The target is a dinitrogenase iron-molybdenum cofactor biosynthesis domain-containing protein from Ruminiclostridium, possibly just one domain of it. The site spans helices, strands and connecting loops, mixing hydrophobic side chains with charged ones, including several lysines.

Target sequence: MGQRVAVASSDGVNIDLHFARASSFYIYDINEDGFEYIENRKQRAANKHDEDGFAGTLKLIEDCRSIIVGQIGMGALSFVNKKGFRVFEAPYSVSEVLKKFVEKNILKEG

The binder is an antibody Fv, which starts as: VH: EVQLQQSGPELEKPGASVKISCMASGYDISYGIINWVKQSNGKSLEWIGNIIPLFDDTRYNQKFKDKATLTVDKSSSTAYMQLKSLTSEDSAVYYCARTDHDDWGKGAMDYWGQGTSVTVSS VL: DIVMTQSPATLSVTPGDRVSLSCRASQSIYNGLHWYQQKSHESPRLLIKYASESVIPSRFSGSGSGSDFTLSINSVEPEDVGVYYCQNFYSLPYTFGSGTKLEIK

Folding the sequences together gives this model.
């Protein structure tokens, strides 16, 4: 069973963006066979590190089940988790992370 | 059942090195993060660092960056901590402890090893 | 580094008492706190995560957010003797309080 993930990346190569300031997400569909790039979604960087800014970012990626970021602070993590998203802090190569997630079935929920 | 089994007690001279093992069973070590914690005088707890086996990545408390080296051998499901240049201040009980992948290292240490006593004498 | 201050250092109680243990962070850590129990000659054991989420149904409950946190035991039993630690996980390095020792009078 597949799911959609949002990857916080400035260039689609490295997962280098902090959730609270992320202006760019690369969207992938992932299943047990691999992953497929869908599109790049951009926004003006959040100027507030509060729930209004977090909510705006989540609306941009509301069709995603999982979010992969370079960094996330505890306030944002708490907010995002309460909204039902899974959050992964993985400041590595996009392709390497996605390959490992497929190989180890990391996103399987049950 | 998840278990973390640590190697036995160590008695060393000042200046020596010691390598403590932490063998994980009951889960795939790649799905957890292994933390190391120092307990001095039977009470004081300090986080040394952790290793993320899936990505072979380590994070260190700056206080221990030049003292401890964390590694993992995924094929034997064993994490290691090496302490170098031992002094009497390194005498303590050392624990390994797992954090589940759900929170990617920001979660709780839900399973702990039994501890390894290190004693450094003159 | 975030300093975690626990009080009291020692708490002497009678079985059946309802007790509260305090932990204060040197800055706001939101709900970024866990509680552990360590009995004599044992490893620490996770009791509460994210300030208030009990790991298993038990007599232990956690409350608080920001910088002030409380661990409550609604009816102390003799097996609860031990040291209780709070732990910051809001930011690296993770830091622990100095512990509260719970003992029976």

H: and L: mark the antibody's heavy and light chains, and residues without a prefix belong to the target. Numbering runs sequentially along each chain. All structures and binding effects here are computed, with none measured. Each variant is compared with the parent sequence, the best design so far.

What happens with H:Leu54 to Val, H:Lys106 to Arg, L:Asn31 to Gly and L:Phe89 to Lys?

Prediction: Affinity decreases sharply, and no reliable pose emerges. In the parent, H:Lys106 in CDR-H3 lies against Ile72, Met74 and Leu77 and forms a salt bridge with Glu89. Arginine keeps the charge but changes the shape, while lysine at L:89 puts a charge where phenylalanine met the hydrophobic Met74. Either could hurt.

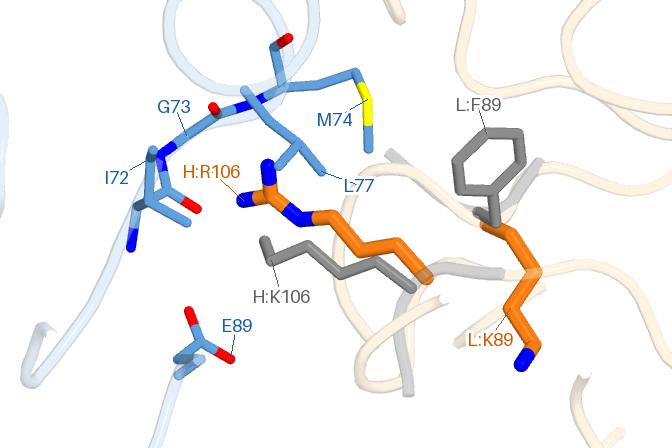
H:Lys106 to Arg and L:Phe89 to Lys overlaid on the parent pose near Met74 and Glu89, with old side chains gray, new ones orange and target residues blue. These views use one predicted model apiece and draw its polar contacts as dashes; a bond that most other predictions lack is treated as absent in the text.

How about H:Asp57 to Phe with H:Asp102 to Gln?

Prediction: There is a large decrease in affinity. H:Asp57 in CDR-H2 hydrogen-bonds to Tyr92, which phenylalanine's side chain cannot do, whereas H:Asp102 only grazes Arg86. Losing that bond is a plausible cause, though the variant's placement is uncertain.

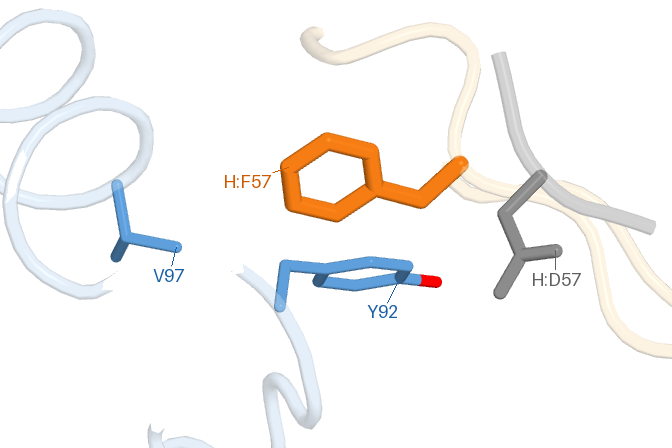
H:Asp57 to Phe beside Tyr92 and Val97.

What do H:Tyr31 to Asn and H:Phe55 to Leu do together?

Prediction: Affinity falls steeply, with no dependable pose. H:Tyr31 in CDR-H1 rests on Lys104 and Ile106 and hydrogen-bonds to the Lys104 backbone. H:Phe55 in CDR-H2 covers Tyr92, Val97 and Lys100. The smaller replacements may fall short of these partners.

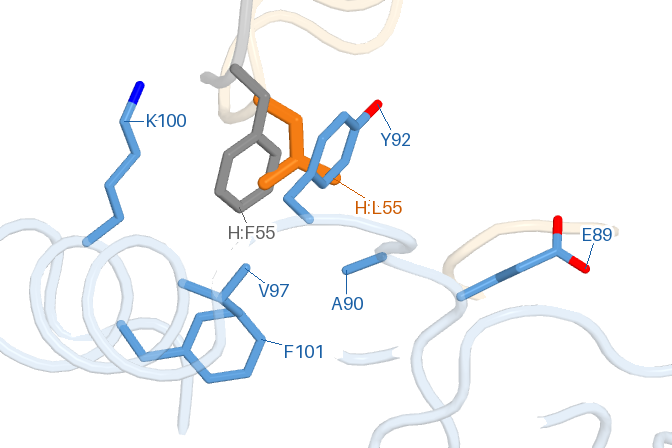
H:Phe55 to Leu near Tyr92, Val97 and Lys100.

What if H:Phe55 to Trp is paired with H:Trp104 to Leu?

Prediction: Affinity decreases. H:Trp104 in CDR-H3 sits against Phe88 and Phe101, and leucine offers less surface, while tryptophan may crowd the H:55 site. Without a trustworthy pose, both ideas remain guesses.

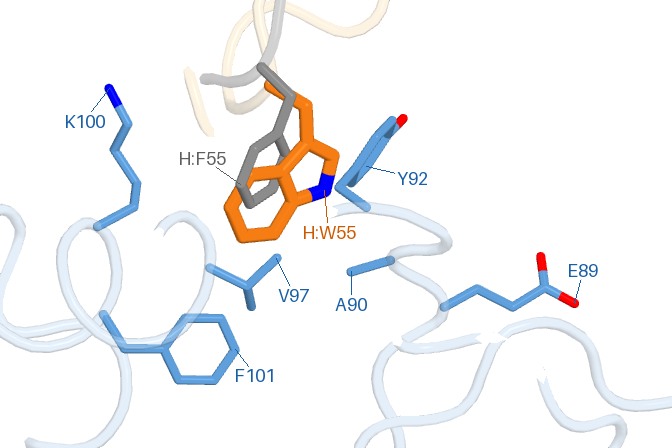
H:Phe55 to Trp near Tyr92, Val97 and Phe101.

What follows from H:Ser30 to Thr, H:Leu54 to Asp, H:Phe55 to Val and H:Asp102 to Glu?

Prediction: Affinity drops a long way, and the binding mode is unresolved. H:Leu54 in CDR-H2 nestles against Lys100, Lys104 and Ile106. Aspartate might seem a good match for lysines, but their long stems are hydrocarbon and may suit leucine better. Valine also removes the neighboring ring.

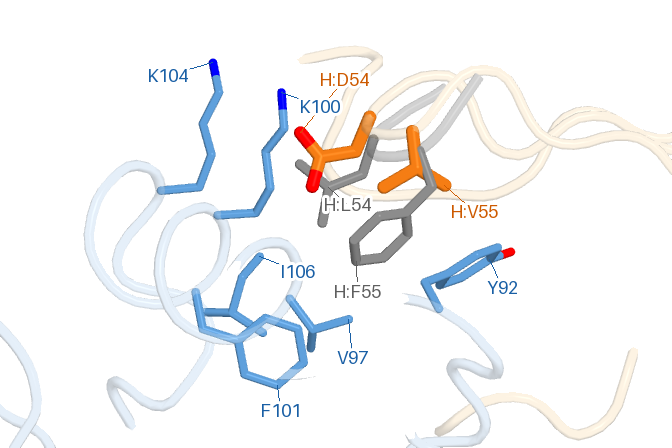
H:Phe55 to Val and H:Leu54 to Asp overlaid on the parent pose near Tyr92, Lys100 and Lys104.

How does H:Tyr31 to Ser fare alongside L:Gly32 to Ile?

Prediction: The pair decreases affinity and leaves the pose in doubt. Serine probably cannot span tyrosine's distance to the Lys104 backbone. Isoleucine adds bulk in CDR-L1, where glycine just brushes Met74.

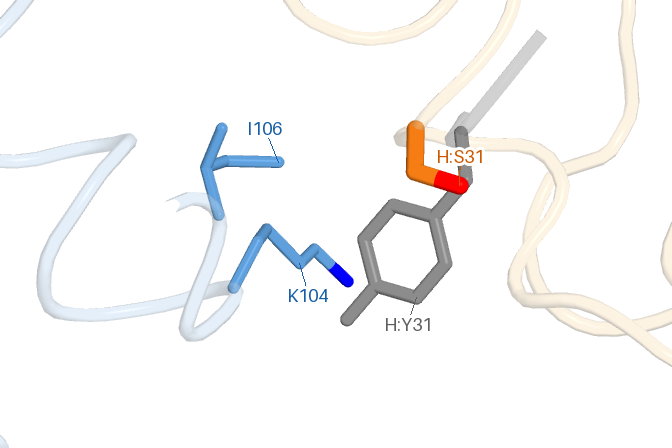
H:Tyr31 to Ser beside Lys104 and Ile106.

What about H:Asp28 to Glu, H:Leu54 to Tyr, H:Phe55 to Val and H:Asp57 to Val?

Prediction: A large decrease in affinity results, with no convincing complex. Glutamate could preserve H:Asp28's salt bridge to Lys104. The other mutations reshape the hydrophobic tip of CDR-H2 and remove its hydrogen-bonding partner for Tyr92, making them likelier culprits.

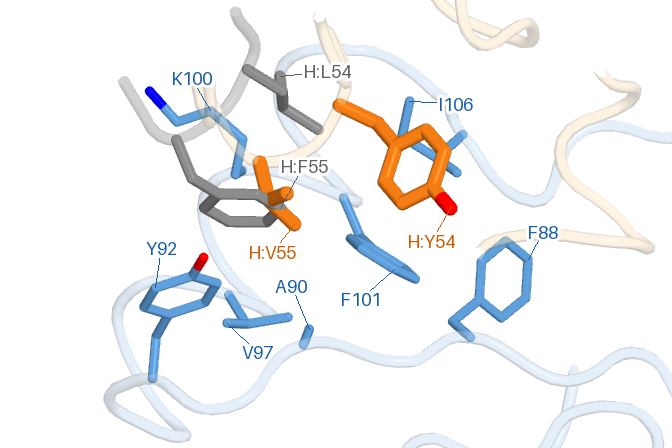
H:Phe55 to Val and H:Leu54 to Tyr near Tyr92, Lys100 and Ile106.

What comes of H:Phe55 to Trp with H:Arg59 to Tyr?

Prediction: Affinity is much lower. H:Arg59 in CDR-H2 has only a marginal contact with Glu89, though its charge may still help. Both variants with tryptophan at H:55 lack a reliable pose, hinting that the larger ring fits poorly.

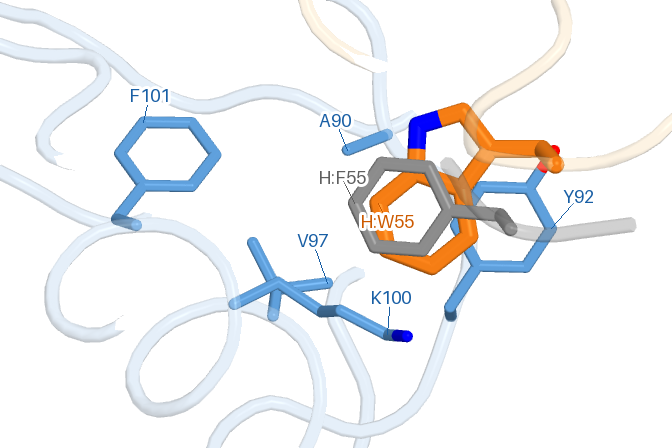
H:Phe55 to Trp near Ala90, Tyr92 and Val97.

What is the effect of H:Tyr31 to Asp, H:Asp103 to Ser, H:Lys106 to Gln and L:Val55 to Asp?

Prediction: Affinity decreases greatly, and the Fv cannot be placed with confidence. Glutamine lacks the charge for the Glu89 salt bridge, and aspartate is another short residue at H:31. Neither H:Asp103 nor L:Val55 has a steady target contact to lose.

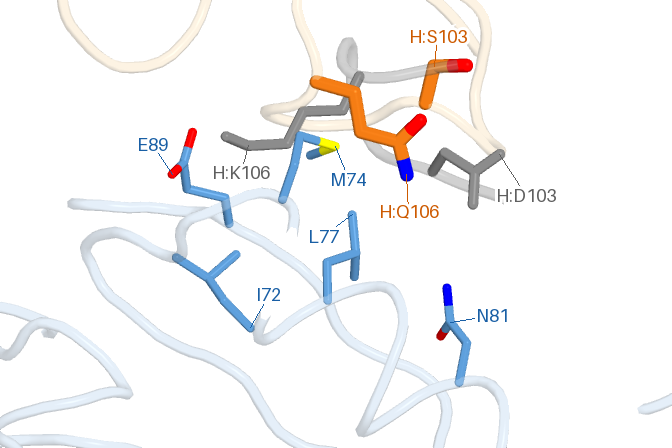
H:Lys106 to Gln and H:Asp103 to Ser near Met74, Leu77 and Glu89.

What happens when H:Ser30 to Ile joins H:Phe55 to Asp?

Prediction: The loss of affinity is large, and the pose is unreliable. H:Ser30 in CDR-H1 only skims Lys104. Aspartate at H:55 would put a charge against Tyr92 and Val97, where burying it is probably costly.

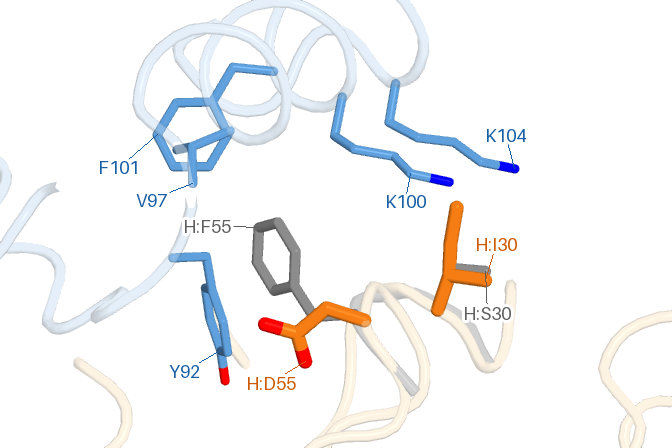
H:Phe55 to Asp and H:Ser30 to Ile overlaid on the parent pose near Tyr92, Val97 and Lys104.

And H:Ser30 to Ile with H:Phe55 to Leu?

Prediction: Affinity again decreases sharply, without a settled pose. Keeping H:55 hydrophobic does not rescue this pairing. The site may need phenylalanine's flat shape, or the shared isoleucine may itself be harmful.

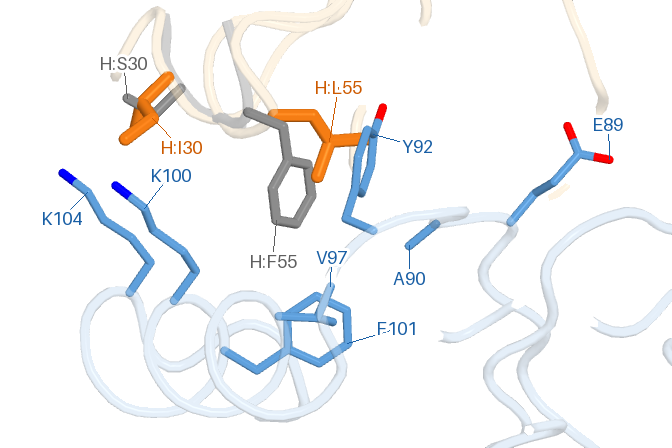
H:Phe55 to Leu and H:Ser30 to Ile overlaid on the parent pose near Tyr92, Lys100 and Lys104.

How do H:Tyr31 to Leu and H:Leu54 to Trp behave?

Prediction: They bring a steep decrease in affinity and an uncertain complex. Leucine's side chain cannot hydrogen-bond to the Lys104 backbone, and tryptophan may be too bulky among Lys100, Lys104 and Ile106.

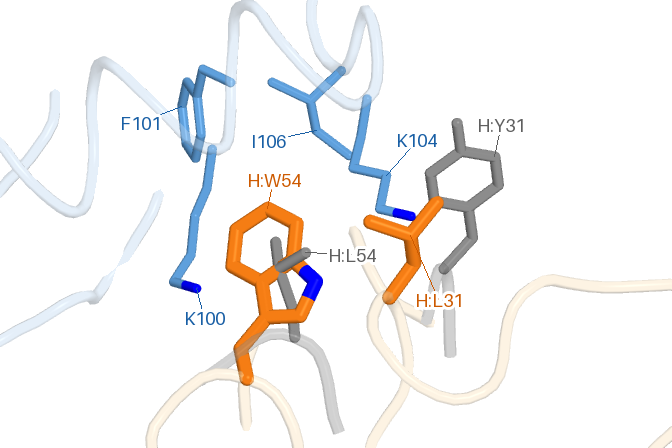
H:Leu54 to Trp and H:Tyr31 to Leu near Lys100, Lys104 and Ile106.

What about H:Leu54 to Tyr, L:Gly32 to Asp, L:Phe89 to Leu and L:Tyr90 to Trp?

Prediction: Affinity ends up far below the parent's. L:Phe89 and L:Tyr90 in CDR-L3 both lean on Met74, and L:32 brings a new charge nearby. With H:54 also enlarged and no credible pose, the cause cannot be singled out.

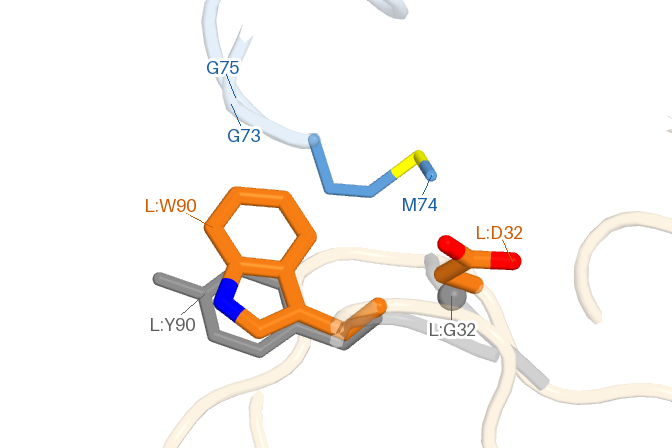
L:Tyr90 to Trp and L:Gly32 to Asp overlaid on the parent pose near Met74 and Gly75.

What if H:Leu54 to Arg accompanies H:Trp104 to Phe?

Prediction: Affinity decreases heavily, and the docking is doubtful. Arginine puts a positive charge near Lys100 and Lys104, which may repel it. Phenylalanine keeps H:104 aromatic, and its own effect is unknown.

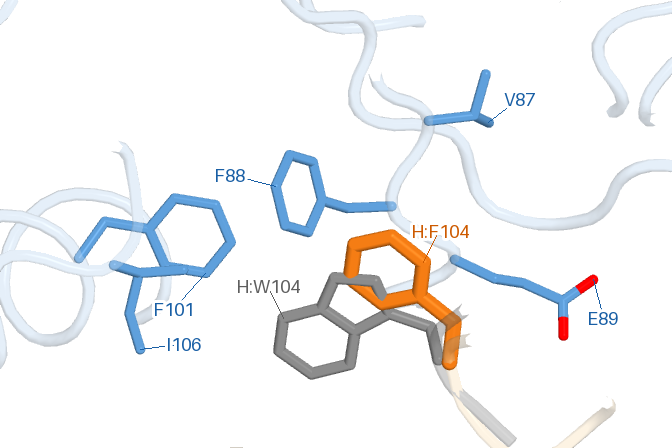
H:Trp104 to Phe overlaid on the parent pose near Phe88 and Phe101.

What do H:Tyr31 to Arg and H:Asp103 to Asn do?

Prediction: Affinity increases, and this variant becomes the parent sequence. H:Arg31 keeps the contact with Ile106 and the hydrogen bond to the Lys104 backbone, and adds bonds to the backbones of Asn105 and Lys108. Its length and hydrogen-bond donors seem to suit these carbonyls, a combination that Asn, Ser, Asp and Leu lack.

In CDR-H3, neutral H:Asn103 settles against Leu77, where aspartate made no lasting contact. Elsewhere, H:Ser30 gains packing with Lys104, H:Leu54 reaches Phe101, and L:Asn31 hydrogen-bonds to Ser78. Either mutation, or both, could account for the gain.

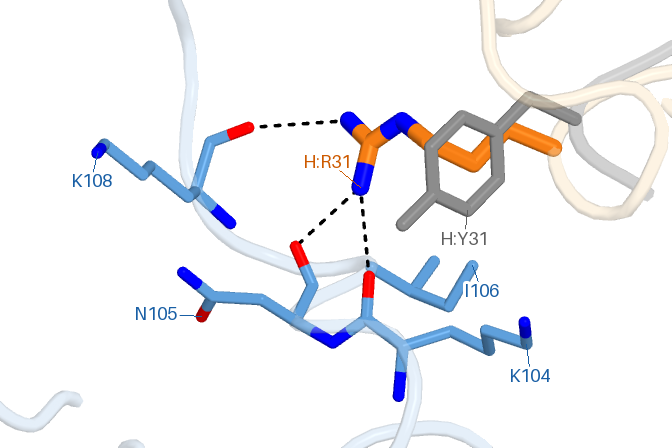
H:Tyr31 to Arg beside Lys104, Asn105, Ile106 and Lys108.

How does the new parent respond to H:His101 to Ile and L:Tyr90 to Ser?

Prediction: Affinity increases, and both mutations are carried forward. The direct contacts explain little. In CDR-H3, histidine grazed Arg86, Phe88 and Ile106, and isoleucine grazes only Phe88 and Ile106. Serine gives up most of tyrosine's contact with Met74. H:Trp104 does gain a hydrogen bond to the Glu89 backbone, so the loop may sit differently.

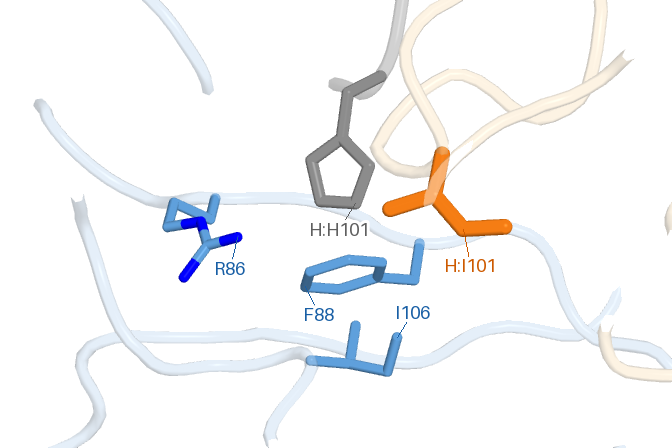
H:His101 to Ile near Arg86, Phe88 and Ile106.

What results from H:Asp102 to Ser, H:Trp104 to Tyr, L:Phe89 to Ala and L:Ser91 to Gly?

Prediction: There is an increase in affinity, and all four mutations stay. H:Ser102 remains against Phe88 but loses the salt bridge that aspartate had by now formed with Arg86. H:Tyr104 meets Asn81, whereas tryptophan lay along Phe88, Glu89 and Ala90. L:Ala89 hardly reaches Met74, and L:91 has no steady contact before or after.

Meanwhile, H:Asn103 gains packing against Val87 and Glu89. The smaller side chains may let CDR-H3 settle closer to this strand, though no single mutation can be credited.

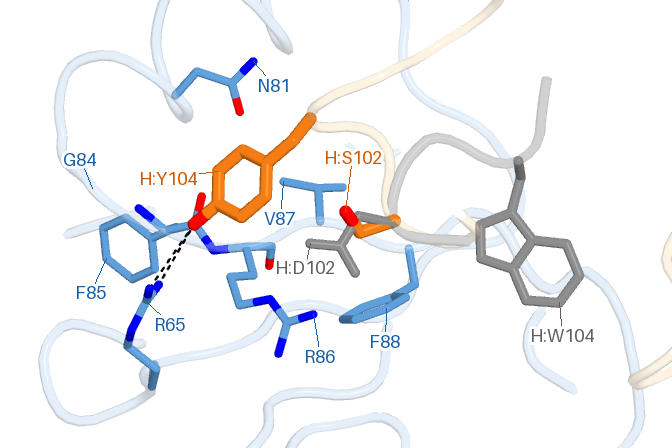
H:Trp104 to Tyr and H:Asp102 to Ser near Asn81, Arg86 and Phe88, with the old binder overlaid on the new pose.

This variant is the best overall. Its predicted affinity is far higher than the starting design's, and its interface is modelled with moderate confidence.

Final sequence: VH: EVQLQQSGPELEKPGASVKISCMASGYDISRGIINWVKQSNGKSLEWIGNIIPLFDDTRYNQKFKDKATLTVDKSSSTAYMQLKSLTSEDSAVYYCARTDISNYGKGAMDYWGQGTSVTVSS VL: DIVMTQSPATLSVTPGDRVSLSCRASQSIYNGLHWYQQKSHESPRLLIKYASESVIPSRFSGSGSGSDFTLSINSVEPEDVGVYYCQNASGLPYTFGSGTKLEIK

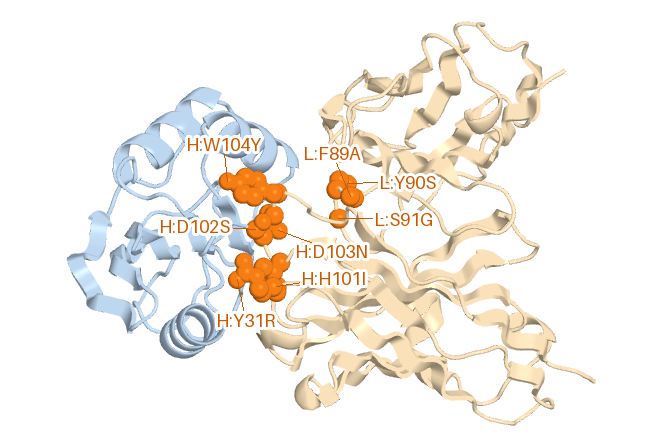
The final complex, with the target pale blue, the binder pale orange and side chains that differ from the start as orange spheres.

So what does this target want? Mutations always came in groups, so the lessons for single positions are inferences. The predictions favor a hydrophobic CDR-H2 tip, with H:Leu54 against Lys100, Phe101, Lys104 and Ile106, and H:Phe55 against Ala90, Tyr92, Val97 and Lys100. Polar partners surround it: H:Asp57 for Tyr92, H:Asp28 for Lys104, and the long donor H:Arg31 for the backbone of Lys104, Asn105 and Lys108.

In CDR-H3, they favor uncharged residues from H:101 to H:104. Isoleucine and serine lie against Phe88, H:Asn103 makes a backbone-to-backbone hydrogen bond with Val87, and tyrosine meets Asn81. H:Lys106 supplies both a hydrocarbon stem for Met74 and Leu77 and a charge for Glu89. In the light chain, L:Tyr30 and L:Tyr50 cover Met74 and L:Asn31 bonds to Ser78, while L:89 to L:91 can be small.

The predictions argue against resizing or charging H:54 and H:55, putting short side chains at H:31, making H:57 hydrophobic, or replacing H:Lys106.